User: The target is a bacterial 8-oxo-dGTP diphosphatase.

Target sequence: MIHVSAAIIKKETGEILICQRGAGGVCEYLWEFPGGKLEPGETSEECLLRECREELGIEIMVQELFAQTTYAYPEITIAFSFFRAKLIQGEPKAEVHESIKWVLPVELKFYEFCPADVAVVERLLVNQ

Starting nanobody, numbered sequentially along the chain: EVQLVESGGGLVQAGGSLRLSCVASGITSKLKWAAWYRQPPGNERDWVATIWNDALLYADSVKGRFTVSRDNAKNTLYLQMNSLEPEDTATYYCWDVLTLIWGQGTLVTVSS

In silico complex, binder last:
Amino acid sequence: MIHVSAAIIKKETGEILICQRGAGGVCEYLWEFPGGKLEPGETSEECLLRECREELGIEIMVQELFAQTTYAYPEITIAFSFFRAKLIQGEPKAEVHESIKWVLPVELKFYEFCPADVAVVERLLVNQ
Amino acid sequence: EVQLVESGGGLVQAGGSLRLSCVASGITSKLKWAAWYRQPPGNERDWVATIWNDALLYADSVKGRFTVSRDNAKNTLYLQMNSLEPEDTATYYCWDVLTLIWGQGTLVTVSS
């Protein structure tokens, strides 16, 4: 089983960062929360800090665990941990993503997300 | 006016089955993104199952026992609940995600 951490990154406006996957692979052109696979010996927080620096060029403060999901792809099951986070420094850049956007929580419903992220999006919308 | 009305709740013994219905009127989204949530007594509202376009998603606690489905001709969302346990006791709500409209809920009580 692979472990992935993802971050629900909020800036002072209340907007949340979402990222669009590029061509090829699973969930092509669908939206997701940024993150990645844990490396050996890495905590979820360490993973998120590393992934956000590498993929987006930003510094975040990782907060509490918001949700955990498991999604079964044909050959592999992935365990996801979604953490709330705040943007501390930097402007995110689409270095590895097709697109990135800051959106208000209520706007999330207008984007097509990877199946693993849909329940998290719903939970964010429940509080609206 | 948009409304969601749940029905089919009631008292059932453990191991039994119930089928919940949620009839939508005036919903322009056609229940393309709709969900079942439940609120156990004295607790927060928990996610149960979602239909998103053609995808069916389930909480781990109900996977294999519950089935969500939709009848577009009747504008109705269903939840088939099998192998019920006392822990499934809750008020069940349907939710149209695109309009953010909730139903009023239907109570399910599972006795041992």

Model: All structures and changes in binding described here are computed predictions, unconfirmed by measurement.

User: What does T50I do in the binder's CDR2?

Model: This mutant is predicted to bind much more weakly. Binder T50 rests against target E122 and hydrogen-bonds to it, whereas the mutant cannot be placed reliably. Isoleucine has no hydroxyl to offer the carboxylate, a likely cause. The starting design remains the template.

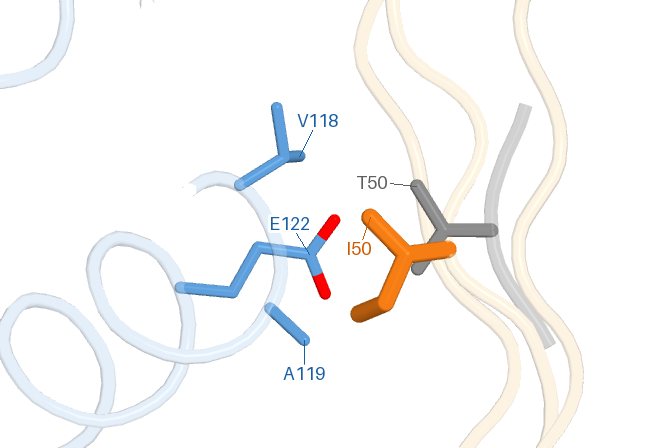
T50I laid onto the earlier pose, with the old side chain gray, the new one orange and target V118, A119 and E122 blue. Each close-up shows one of several predicted models, with close polar atoms joined by dashes; the description keeps to bonds found in a majority of the models.

User: What about W52Y/L98M, in CDR2 and CDR3?

Model: The modelled interface improves greatly, and this becomes the template. Binder Y52 keeps tryptophan's contact with target V118 and adds a hydrogen bond to the target's F113 backbone, while binder N53 gains one to target E112. M98, like leucine, bonds through its backbone to target K109. This mutant alone cannot separate the two substitutions.

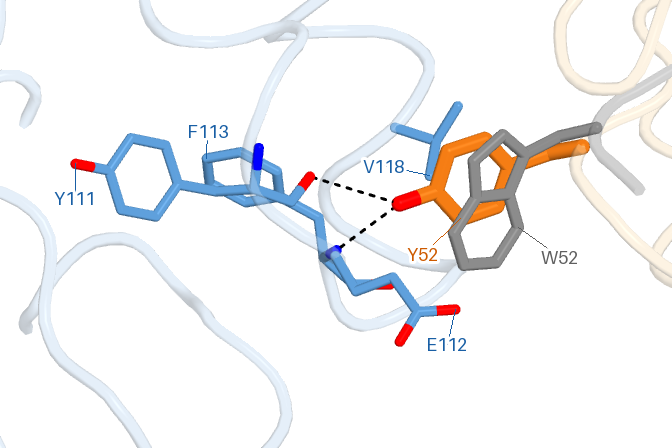
W52Y beside target Y111, E112, F113 and V118.

User: And reverting with M98L?

Model: Predicted binding is about the same, so the template keeps M98. Leucine retains the backbone bond to target K109 and also lies against that residue. Since this mutant is simply the start plus W52Y, the tyrosine appears to account for the earlier gain.

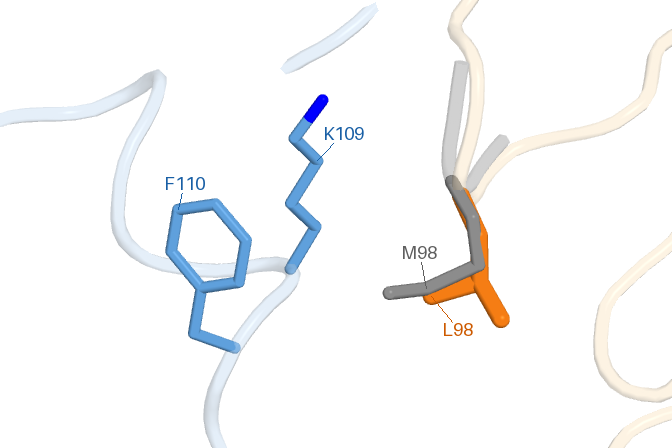
M98L beside target K109 and F110.

User: How does A35V/L100G fare?

Model: It is computed to be roughly neutral and is not kept. In CDR1, valine presses on target E122, which alanine only grazes. In CDR3, glycine gives up leucine's faint contacts with target V106, K109 and L125. Binder M98 gains contact with target F110, but binder Y37 and N53 lose their hydrogen bonds and V97 its packing, so gains and losses may cancel.

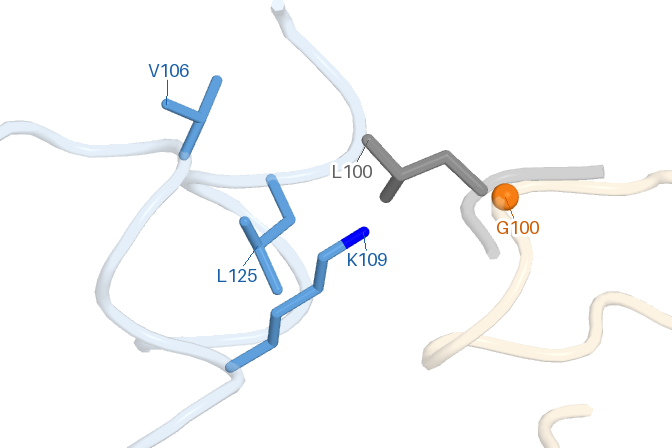
L100G near target V106, K109 and L125.

User: What happens with A35F?

Model: It is predicted to diminish binding sharply. The ring reaches target E122 and V126, and other contacts form, including a hydrogen bond from binder W47 to E122. However, that glutamate loses its bond to binder Y37 and its packing with W95, and binder N53 lets go of target E112. The bulk probably disturbs the arrangement around E122.

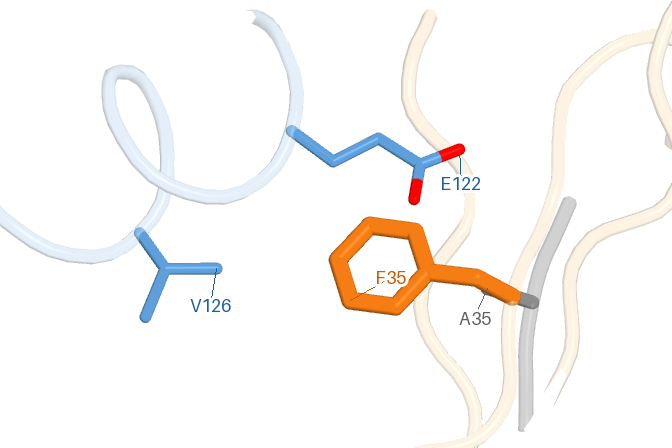
A35F with target E122 and V126.

User: And N53S/L57F/M98V?

Model: The modelled interface deteriorates. In CDR2, the shorter S53 loses the hydrogen bond to target E112, while F57 touches target P115 as well as V118. Binder V98 preserves the backbone bond to target K109, but framework W47 leaves target A119. No single substitution can be blamed.

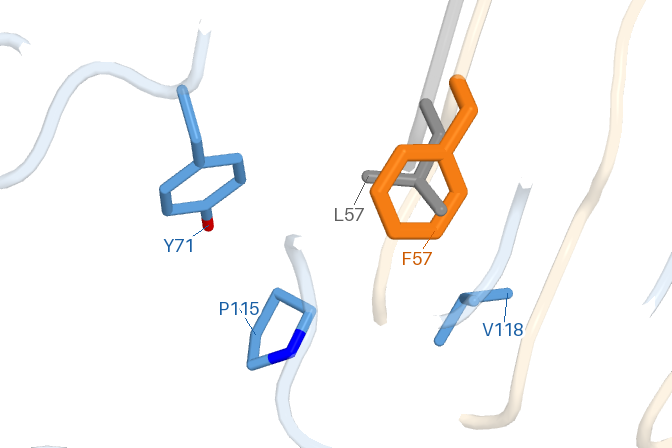
L57F with target Y71, P115 and V118.

User: What does A35G/Y52R do?

Model: This pair is computed to be strongly unfavorable. Binder R52 still touches target V118, forms a salt bridge with E112 and bonds to the Y111 backbone. Yet tyrosine's bond to target F113 disappears, as does binder N53's to E112, and G35 loses alanine's light touch on target E122. A salt bridge apparently cannot offset the combined losses.

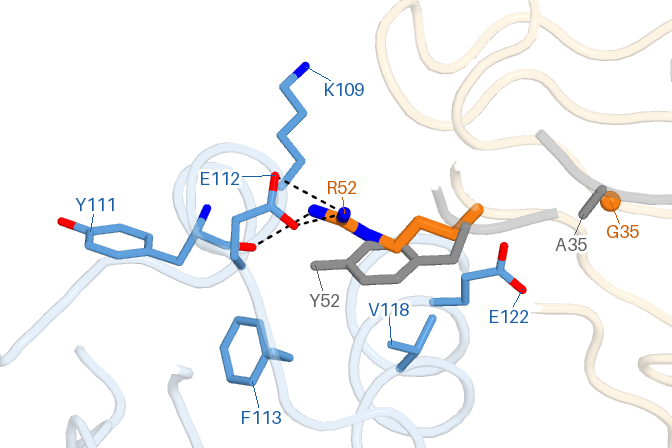
Y52R and A35G with target K109, Y111, E112, F113, V118 and E122.

User: How about A35K/M98D?

Model: The mutant is predicted to bind far more weakly, with no dependable pose. In the template, binder A35 sits by target E122 and M98 bonds to target K109, so the new charges look complementary. Lysine may be too long for its site, or burying the charges too costly, but there are no reliable contacts to decide this.

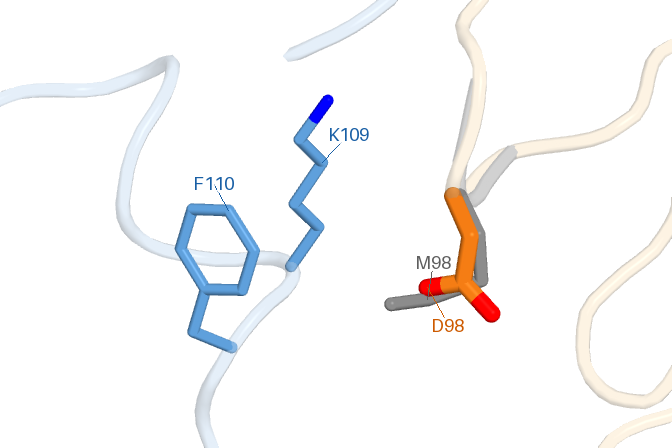
M98D laid onto the earlier pose, near target K109 and F110.

User: What comes of Y52T?

Model: The modelled interface deteriorates markedly. Threonine makes neither tyrosine's bond to target F113 nor its contact with V118. The binder shifts, separating its W47 from target A119 and its N53 from target E112. Threonine is probably too short to span the gap.

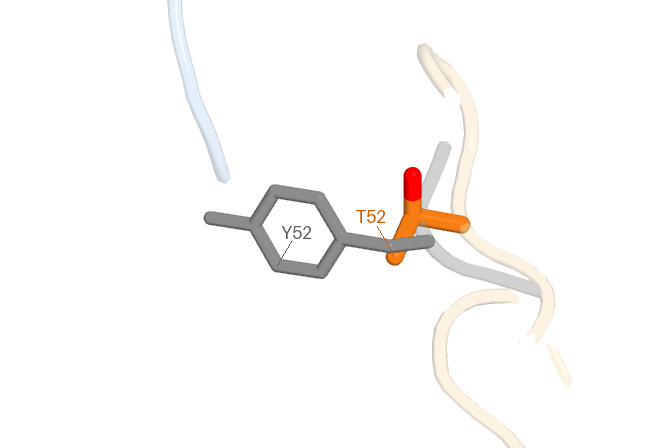
Y52T, with the old binder laid onto the new pose and no target residue close enough to draw.

User: And A55L, in CDR2?

Model: It is predicted to boost binding and joins the template. Alanine makes no lasting contact, whereas leucine reaches target P115 and V118, a nonpolar patch that plausibly suits a longer hydrophobic side chain. Binder Y52 replaces N53 as the hydrogen-bond partner of target E112. Binder W33 also gains target L125, while W47 loses target A119.

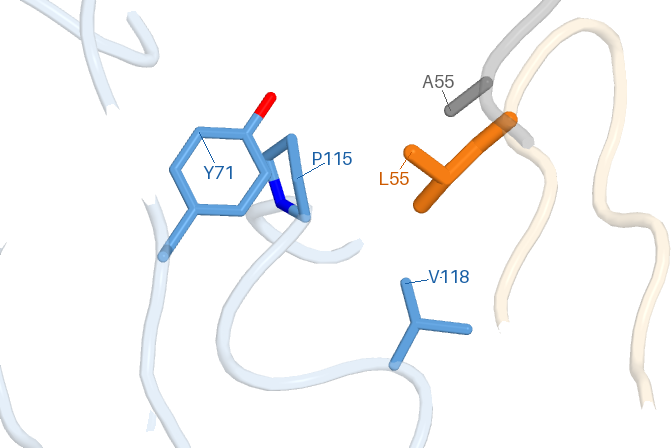
A55L with target Y71, P115 and V118.

User: What is the effect of T50F/L100N?

Model: The combination is computed to be unfavorable. Binder F50 covers target V118, A119 and E122 but cannot supply threonine's hydrogen bond, and N100 only brushes target K109. Binder L57 and V97 lose their packing, though M98 picks up target F110. The missing hydroxyl may matter, as with T50I, but its effect is not isolated here.

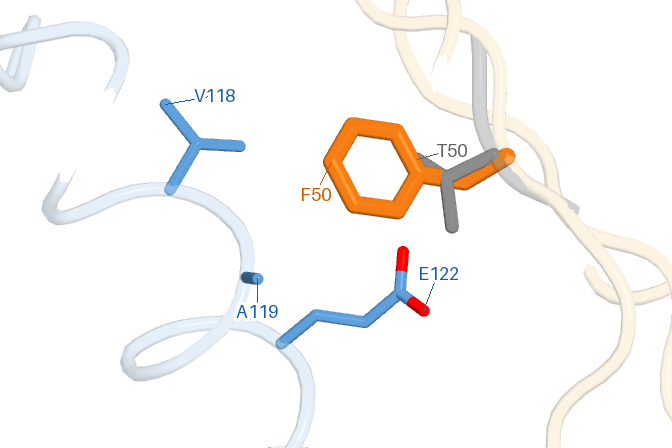
T50F with target V118, A119 and E122.

User: What about W33R/A35Y, both in CDR1?

Model: They are predicted to diminish binding severely, and no trustworthy pose emerges. In the template, binder W33 contacts target K109, V118, V121, E122 and L125 and hydrogen-bonds to E122. Arginine is unlikely to replace that broad ring surface, and Y35 may crowd the site as phenylalanine seems to.

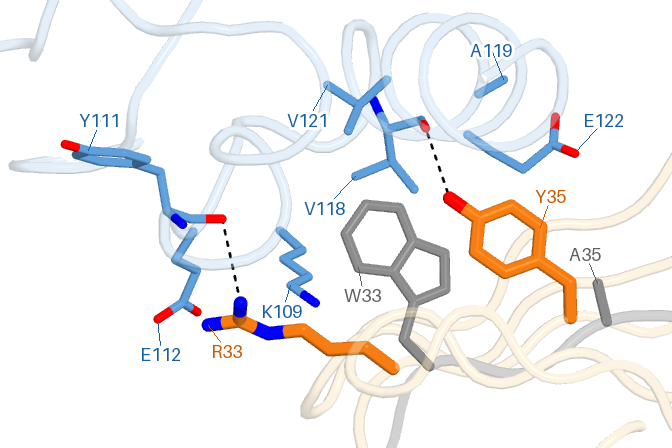
W33R and A35Y among target residues including K109, V118, V121 and E122.

User: How does Y52F/L55E/M98A turn out?

Model: It is computed to be highly unfavorable, and its placement is uncertain. Binder F52 lacks the hydroxyl for bonding to target E112 and F113, E55 would bring charge to target P115 and V118, and A98 offers less surface to target K109. Any of these could contribute.

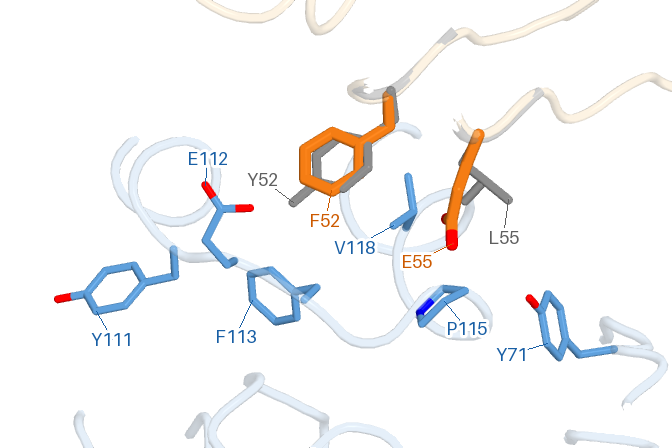
Y52F and L55E laid onto the earlier pose, near target residues including E112, F113, P115 and V118.

User: And K30G/Y52V/T99S?

Model: This mutant is predicted to bind much more weakly, again without a reliable pose. Binder K30, in CDR1, has no stable target contact, and T99, in CDR3, only skims target K109. Losing the hydrogen bonds of Y52 is therefore the likeliest cause, in line with Y52T.

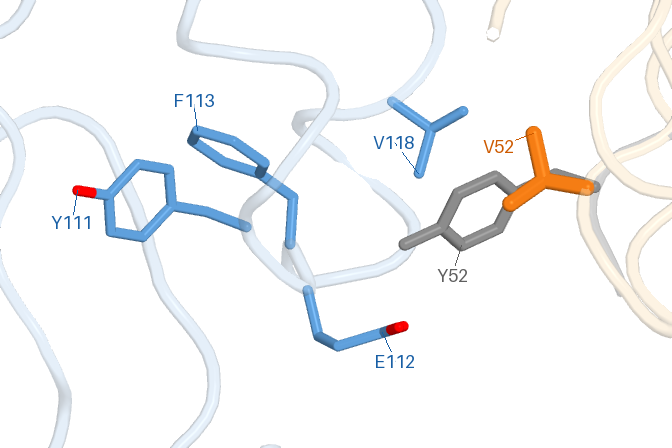
Y52V laid onto the earlier pose, near target Y111, E112, F113 and V118.

User: What does L56T change?

Model: Modelled binding hardly moves, and the template stays. Neither side chain at this CDR2 position engages the target. Binder N53 regains its bond to target E112, without evident benefit.

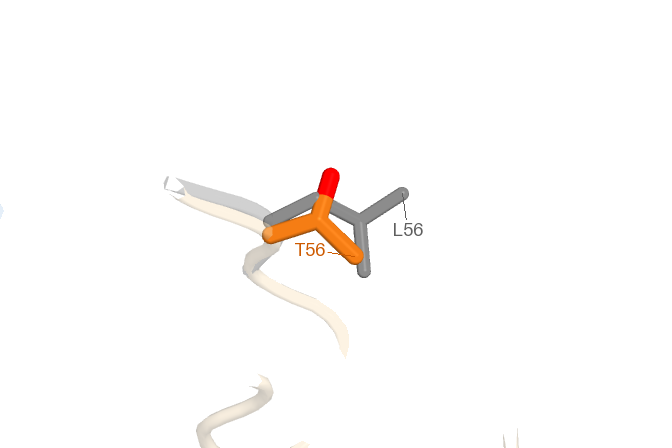
L56T, with no target residue close enough to draw.

User: How about A34M?

Model: It is computed to be about neutral and is not carried forward. Although this CDR1 position adjoins binder W33, neither alanine nor methionine makes a persistent contact with the target.

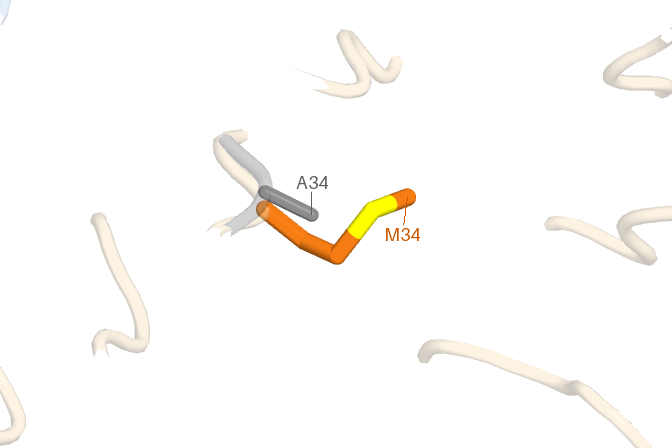
A34M, with no target residue near enough to show.

User: What happens with K30G/V97A/L100M?

Model: The mutant is predicted to bind more tightly and becomes the template. In CDR3, M100 settles against target V106, K109 and Q128, where leucine makes only glancing contacts, while A97 gives up valine's packing on target E122. Binder position 30 still has no steady partner.

Elsewhere, binder Y37 and M98 gain packing on target E122 and F110 respectively, while W33 loses target V118 and Y52 its bond to target E112. Methionine's flexible reach is a plausible reason for the gain, but the three substitutions are not separated.

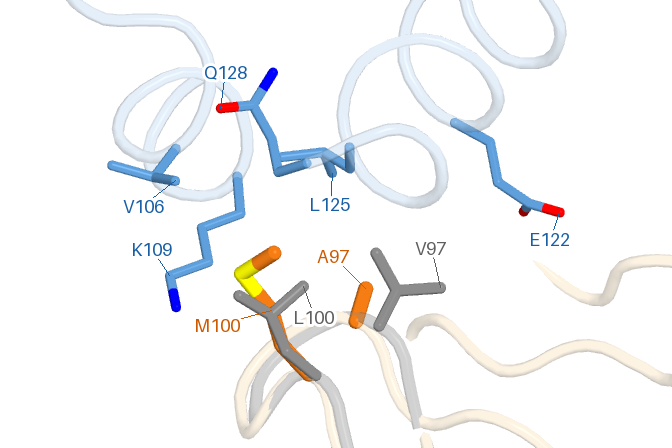
L100M and V97A with target V106, K109, E122, L125 and Q128.

User: And T50D?

Model: The modelled interface deteriorates greatly. Threonine's hydrogen bond to target E122 gives way to a negative charge beside that carboxylate, and the two probably repel. The template keeps T50.

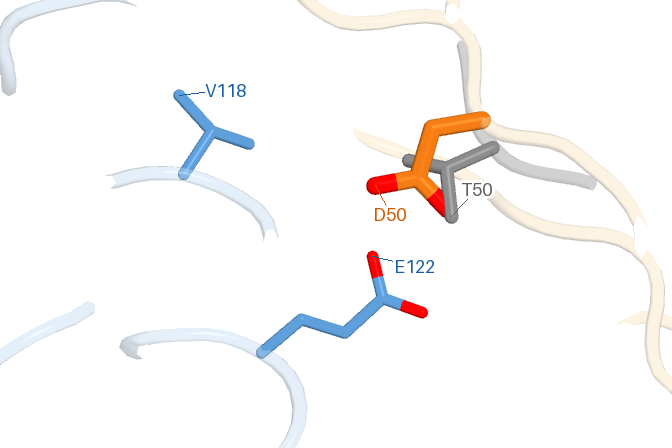
T50D with target V118 and E122.

User: Which design is best overall, and what does this target want from a binder?

Model: The best carries K30G/W52Y/A55L/V97A/L98M/L100M. It is predicted to bind far more tightly than the start, with a confidently modelled interface.

Its sequence is: EVQLVESGGGLVQAGGSLRLSCVASGITSGLKWAAWYRQPPGNERDWVATIYNDLLLYADSVKGRFTVSRDNAKNTLYLQMNSLEPEDTATYYCWDAMTMIWGQGTLVTVSS

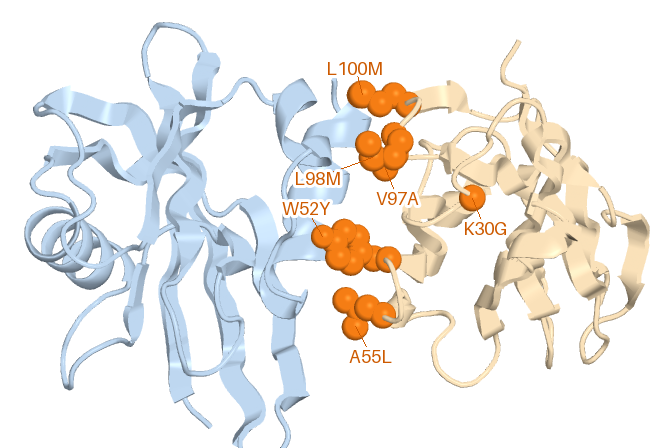
The whole final complex, with the target pale blue, the binder pale orange and the side chains that differ from the start as orange spheres.

The predictions favor surrounding target E122 with neutral hydrogen-bond donors, here binder W33, Y37, W47 and T50. At binder position 52 they favor tyrosine, which both covers target V118 and reaches the F113 backbone.

Around this core, they favor hydrophobic side chains. Binder L55 and L57 meet target P115 and V118, while binder W33, W95 and W102 together cover target V121, L125 and V126. Binder M100 reaches target V106, K109 and Q128. Binder position 98 bonds to K109 through its backbone and accepts methionine or leucine.

They disfavor a nonpolar or acidic residue at binder position 50, a large ring at 35 and a short side chain at 52. New charges at 33, 35, 52, 55 and 98 also fare poorly, though each appears only alongside other substitutions. Extra contacts tend not to help when they cost hydrogen bonds to target E122 or the F113 backbone.